Mutating a nanobody against a bacterial glutaredoxin

A phenylalanine, set with a proline between two cysteines at the start of a helix, marks the site on this bacterial glutaredoxin. An arginine follows one turn later, and a neighbouring helix adds hydrophobic side chains and an aspartate. The binder is a nanobody. Nothing here has been assayed: the structures and all effects on binding are a model's predictions.

Target sequence: MKDNYIYCSDTCPFCQRAYQLLEKRGVSFKKRHVKTQNDWDEVAEKTNRNTVPQIFINGTHIGGFDDLVAADQSGKLSKILNG

Starting nanobody: EVQLVESGGGQVETGGSLRLSCQASGSTSSIRLYAWFRQRPGKEREFVATILAKDSSPTYGSSVKGRFTISRDNAKSTVYLQMNSLKPEDTAVYYCYAQERRRQSWGQGTQVTVSS

Numbering runs sequentially along each chain, not by an antibody scheme. Mutations are always in the nanobody, and the target's residues are labelled as such. Each variant is made from and compared with the template, the best design so far.

The first variant is T50M/P58R, both in CDR2. T50 packs against target P13 and R17, while P58 only grazes target R17 and Q20. Predicted affinity falls sharply, and no reliable pose emerges. Methionine may crowd the space beside the target's proline, or the added arginine may repel target R17, but the pair cannot be separated.

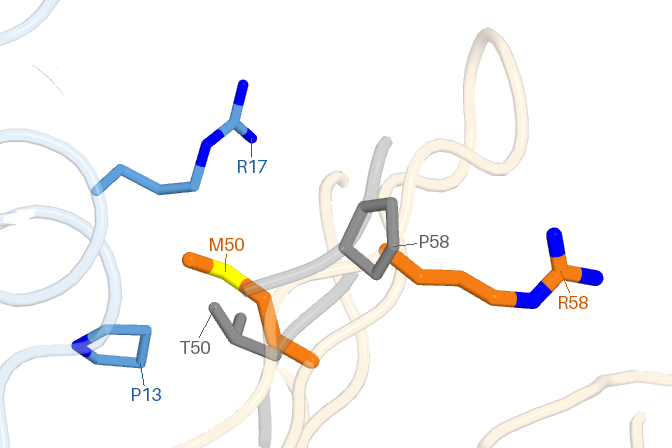
T50M/P58R near target P13 and R17, with old side chains in gray, new ones in orange and target residues in blue. Throughout, dashed lines are the polar contacts of just the one model drawn; the text goes by what most predictions agree on, which may be fewer bonds.

P58F changes that same peripheral proline alone. It is predicted to be very damaging, leaving the complex without a dependable placement. So light a contact hardly explains the loss; more likely the proline's rigid backbone holds CDR2 in shape.

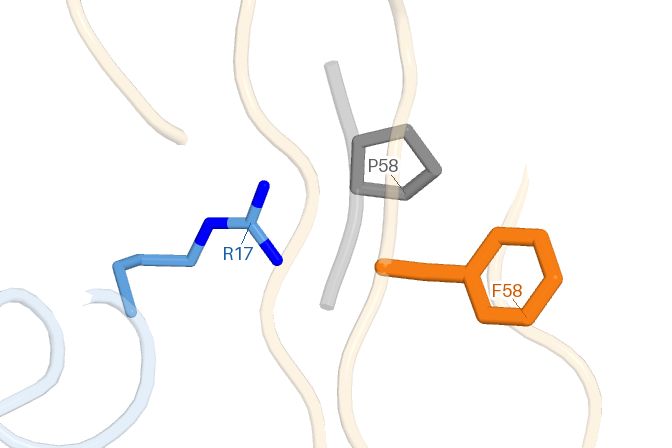
P58F beside target R17.

In L52F/S57L, two other CDR2 residues change. L52 lies against target F14, R17 and F65, and S57 hydrogen-bonds to target R17 through both backbone and side chain. Predicted binding is far weaker, with the pose uncertain. Leucine has no hydroxyl to offer the arginine, a plausible cost, though the phenylalanine may contribute.

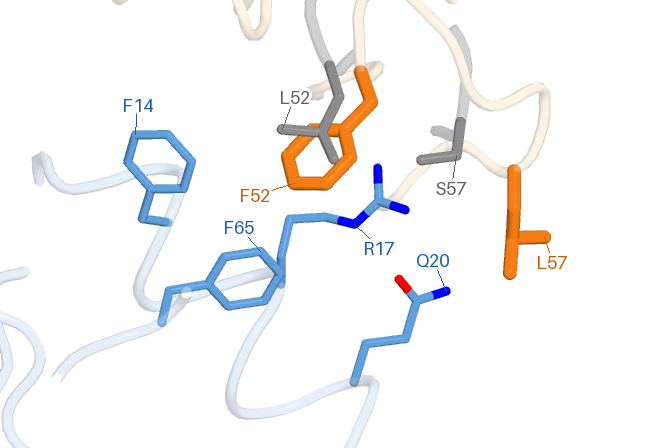
L52F/S57L with target F14, R17, Q20 and F65.

S57L/P58R replaces the serine bonded to target R17 and the proline at its edge. This is predicted to impair binding severely. No trustworthy interface is left to inspect, but losing a hydroxyl and adding positive charge could both be unwelcome beside an arginine.

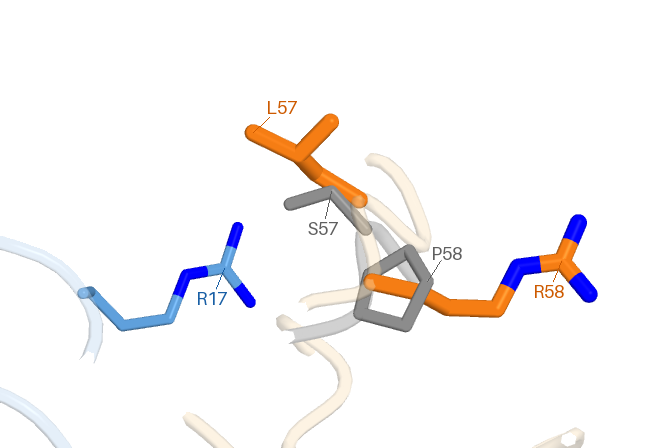
S57L/P58R next to target R17.

A35F/L52E pairs a CDR1 alanine that touches target P13 with the leucine on target F14, R17 and F65. Predicted affinity drops steeply, and the nanobody finds no convincing position. The ring may not fit where a methyl group did, and glutamate, even near an arginine, may suit the aromatic patch poorly.

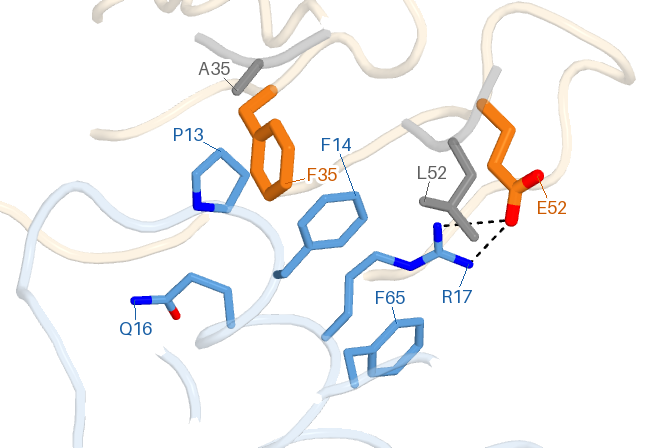
A35F/L52E among target P13, F14, Q16, R17 and F65.

Next comes R32H/Y97F. R32, in CDR1, packs on target F14 and forms a salt bridge with target D66; Y97, in CDR3, meets target P13. The pair is predicted to be very harmful, and its pose is unresolved. The shorter, mostly neutral histidine probably cannot keep the salt bridge, although Y97F is not tested alone.

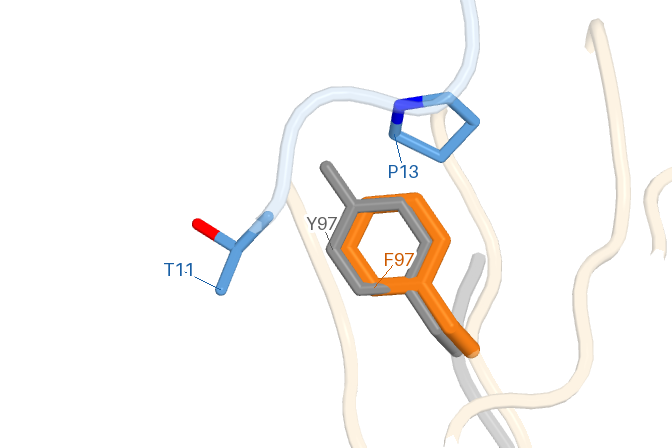
Y97F near target T11 and P13.

L33I/Q99E alters a CDR1 leucine on target P13 and F14 and a CDR3 glutamine on target F14. Predicted affinity rises greatly, and this becomes the template. I33 keeps the leucine's contacts and reaches target R17, while E99 stays on target F14. T50 gains a hydrogen bond to target R17, and T59 trades its hydrogen bonds to target R17 and Q20 for packing. Framework E44 also no longer sits close to the like charge of target D10. A small reseating of the nanobody may underlie the gain, which this variant cannot assign to either mutation.

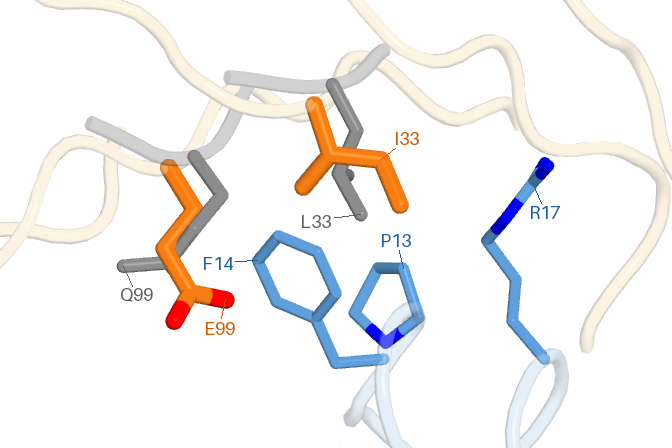
L33I/Q99E with target P13, F14 and R17.

L52F/P58K follows, where L52 now rests on target F14 and R17 and P58 just brushes target R17. Predicted binding is much weaker, and no pose can be trusted. Since replacing P58 has already been costly by itself, the result says little about phenylalanine at 52.

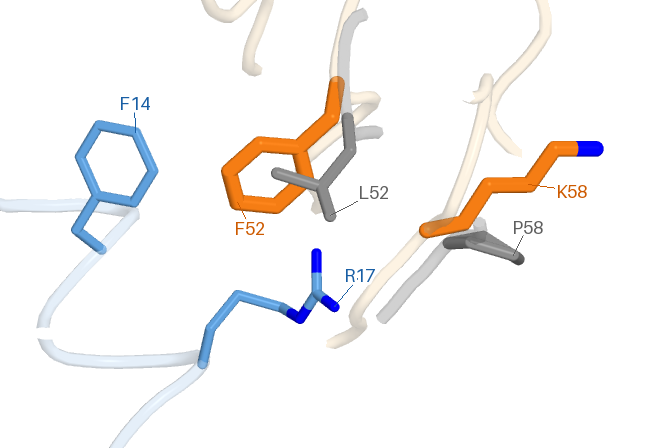
L52F/P58K near target F14 and R17.

A35Q/P58I exchanges the alanine against target P13 and the proline on the fringe of target R17. It is predicted to be highly damaging, with no settled binding mode. Glutamine may be too long for the gap, but losing the proline could be enough.

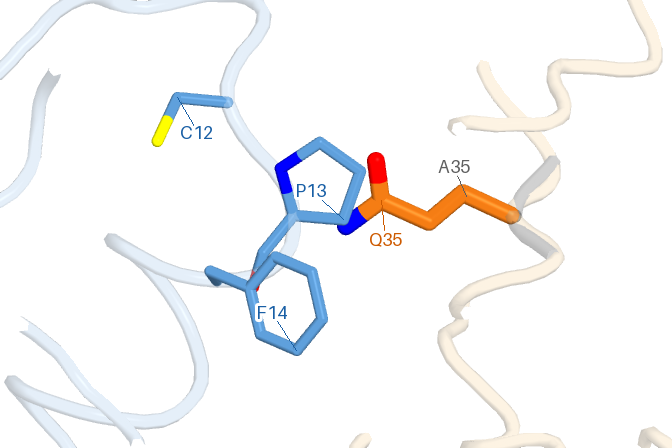
A35Q, laid onto the template's pose, with target C12, P13 and F14.

T59H changes a CDR2 threonine lying on target R17 and Q20. The mutation is predicted to be tolerated, with no clear gain, so the template keeps T59. Histidine retains those contacts and extends to target Q16, while I33 loses touch with target R17. This edge of the site seems to have room for a ring without rewarding it.

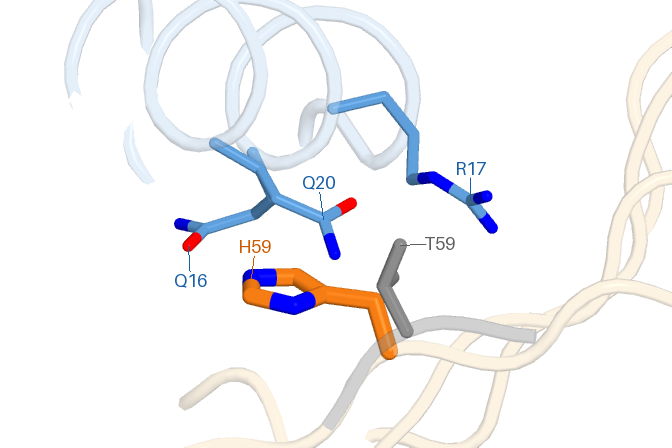
H59, from T59H, against target Q16, R17 and Q20.

Y97A removes the CDR3 ring that packs on target P13. It is predicted to improve binding and is carried forward. A97 makes no stable contact with the target, and the packing of F37 on target P13 and of E99 on target F14 disappears. However, Q104 now hydrogen-bonds to the backbone of target T11. Clearing the bulky tyrosine may let CDR3 settle against that loop.

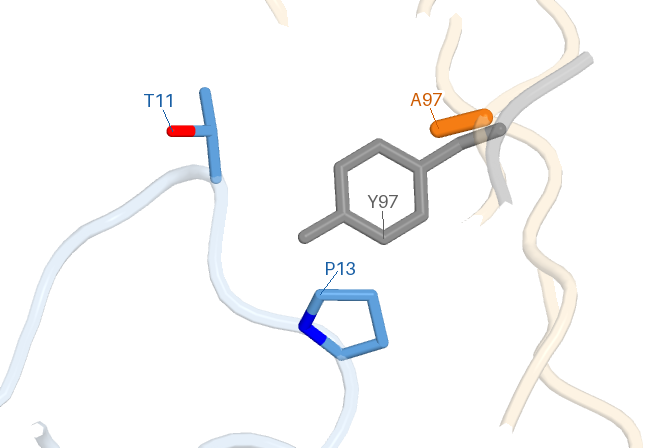
Y97A beside target T11 and P13.

I33L restores the original residue where isoleucine touches target P13, F14 and R17. Predicted affinity falls, and I33 stays. Leucine reaches the same residues, and F37 and E99 even recover their lost packing, so the contacts do not explain the result. Isoleucine's branching near the backbone may steady CDR1. The comparison supports I33 in this background and leaves the value of Q99E open.

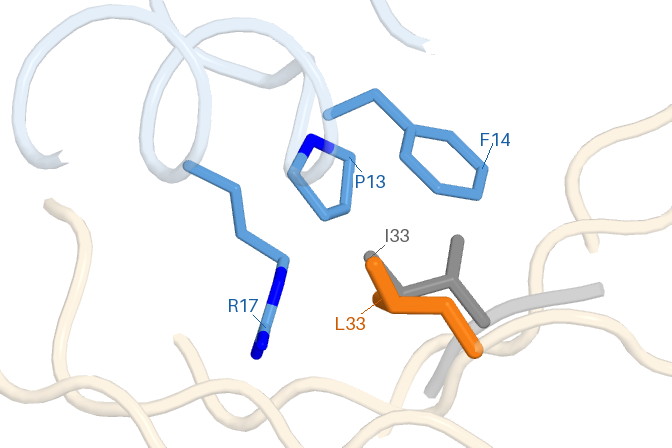
I33L with target P13, F14 and R17.

I51F/L52W mutates adjacent CDR2 residues: I51 scarcely meets target R17, and L52 packs on target F14 and R17. The pair is predicted to be advantageous and joins the template. F51 has no lasting target contact, whereas W52 spans target F14, R17, F65 and V69. The broad indole probably covers the hydrophobic patch between the helices better than leucine, though an indirect effect of F51 remains possible.

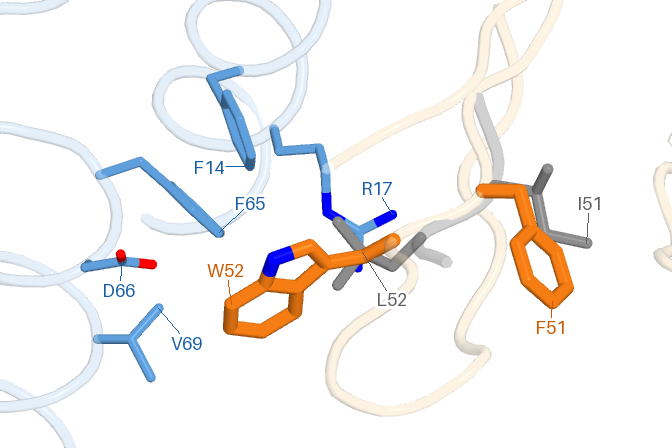
I51F/L52W with target F14, R17, F65, D66 and V69.

W52P puts proline in place of the tryptophan covering target F14, R17, F65 and V69. Predicted binding is far weaker. P52 touches only target R17; S57 loses its side-chain hydrogen bond to that arginine, and E99 loses a contact it has with target P13 in this template. New packing of T59 on target Q20 does not compensate. Proline leaves the patch bare and may also distort the loop.

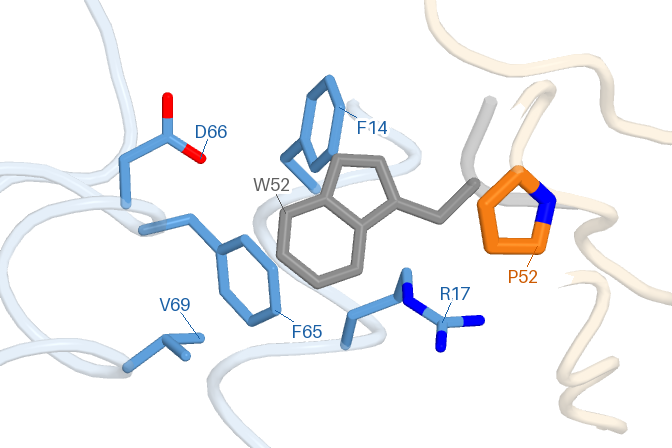
W52P facing target F14, R17, F65, D66 and V69.

R32Y/T50E takes the arginine that contacts target F14 and D66, along with the threonine that packs on target P13 and hydrogen-bonds to target R17. It is predicted to be strongly harmful, and no credible pose results. Tyrosine cannot form the salt bridge. Glutamate might seem a partner for target R17, but its charge may be hard to bury beside target P13.

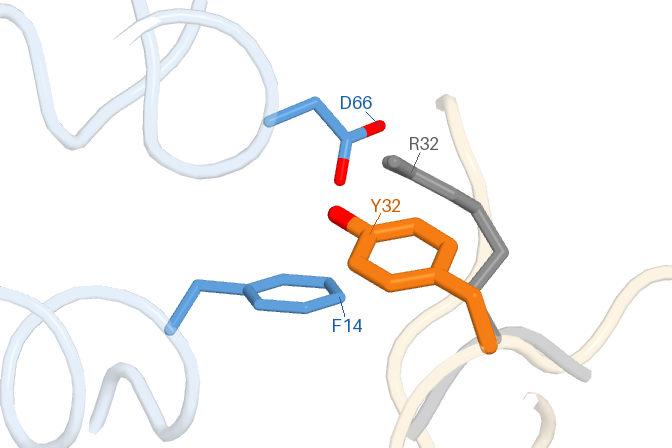
R32Y, laid onto the template's pose, near target F14 and D66.

R32K/I33R changes the CDR1 arginine paired with target D66 and the isoleucine on target P13, F14 and R17. Predicted affinity plunges, and the placement becomes unreliable. Lysine preserves the charge at 32, but R33 would put a long cation into snug packing next to target R17, which seems the likelier problem.

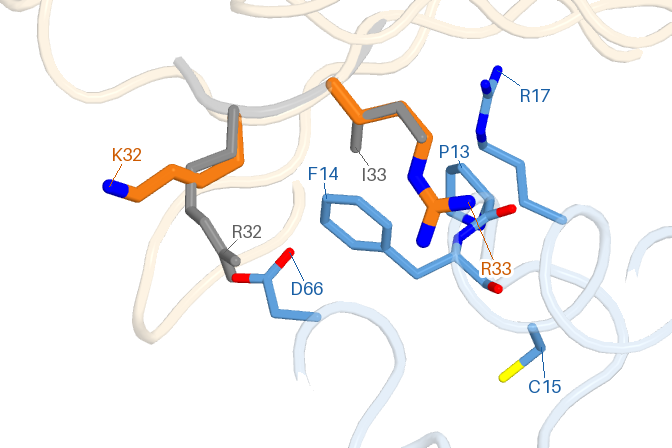
R32K/I33R, laid onto the template's pose, with target P13, F14, C15, R17 and D66.

In S57N/E99H, the serine is hydrogen-bonded to target R17 and the glutamate rests on target P13. The combination is predicted to impair binding greatly. With no firm pose, either a disturbed hydrogen bond or a poorly fitting histidine could be responsible.

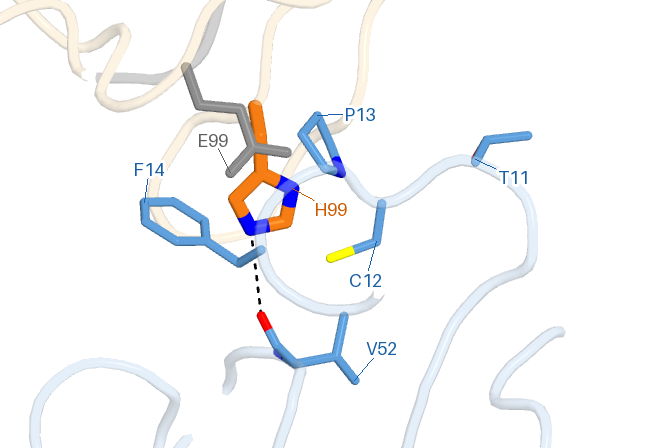
E99H near target T11, C12, P13, F14 and V52.

R32Y/A35Y brings tyrosines to the CDR1 positions that contact target F14 and D66 and target P13, respectively. Predicted binding is much weaker, again without a well-defined complex. The salt bridge is necessarily lost, and a ring at 35 may collide with the target's proline.

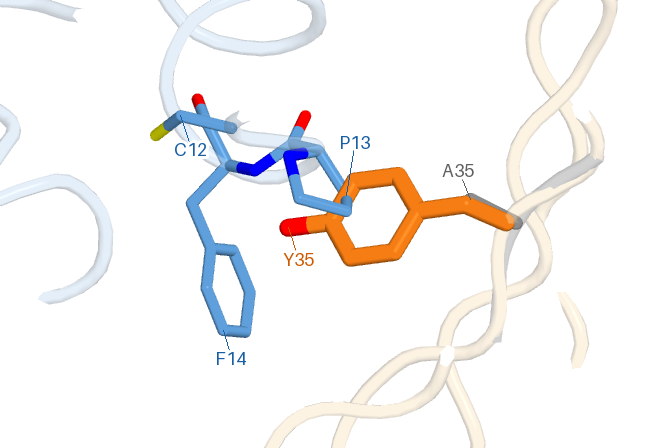
A35Y, laid onto the template's pose, with target C12, P13 and F14.

S57N alone replaces the serine whose backbone and hydroxyl both engage target R17. It is predicted to be very damaging. N57 keeps the backbone hydrogen bond but not the side-chain one, and E99 leaves target P13. Neither a new salt bridge from D55 to target R17 nor T59 packing on target Q20 offsets this. Serine's short reach appears to matter more than polarity alone, and this mutation could account for the S57N/E99H result.

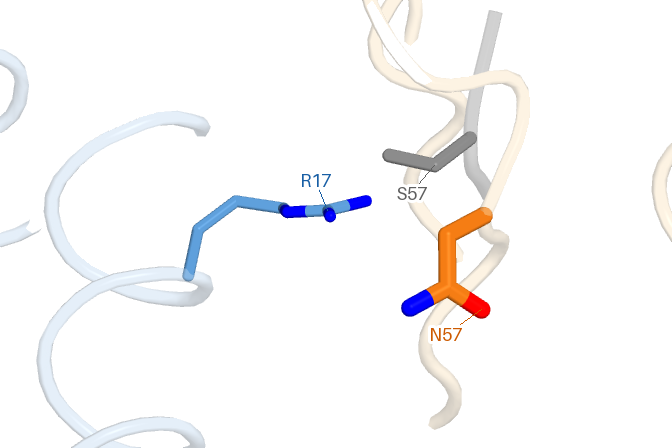
S57N beside target R17.

The best design carries L33I/I51F/L52W/Y97A/Q99E. Its predicted binding is far stronger than that of the starting nanobody, and its interface is modelled with confidence.

Final nanobody: EVQLVESGGGQVETGGSLRLSCQASGSTSSIRIYAWFRQRPGKEREFVATFWAKDSSPTYGSSVKGRFTISRDNAKSTVYLQMNSLKPEDTAVYYCAAEERRRQSWGQGTQVTVSS

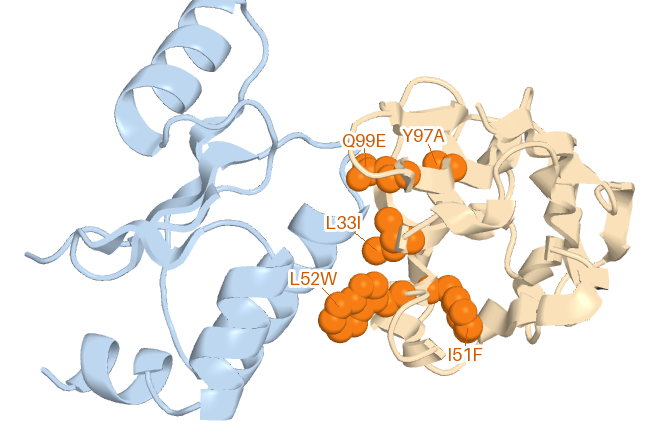
The final complex, with the target in pale blue, the nanobody in pale orange and the side chains that differ from the start as orange spheres.

For this target, the predictions favor close hydrophobic packing around target P13 and F14 and small hydroxyl side chains around target R17. On the nanobody, that means isoleucine over leucine at 33, serine at 57 and threonine at 50, with tryptophan at 52, introduced alongside F51, reaching target F65 and V69. Alanine is preferred to tyrosine at 97, and Q104 then bonds to the backbone of target T11, where framework F37 and W106 also pack. Position 59 accepts threonine or histidine.

The predictions also favor keeping R32 for its salt bridge to target D66 and a small residue at 35, although these, like T50, are changed only in pairs. The clearest things to avoid are replacing P58 despite its slight contact, lengthening S57 and putting proline at 52. New positive charges near target R17 also appear only in variants predicted to bind far more weakly.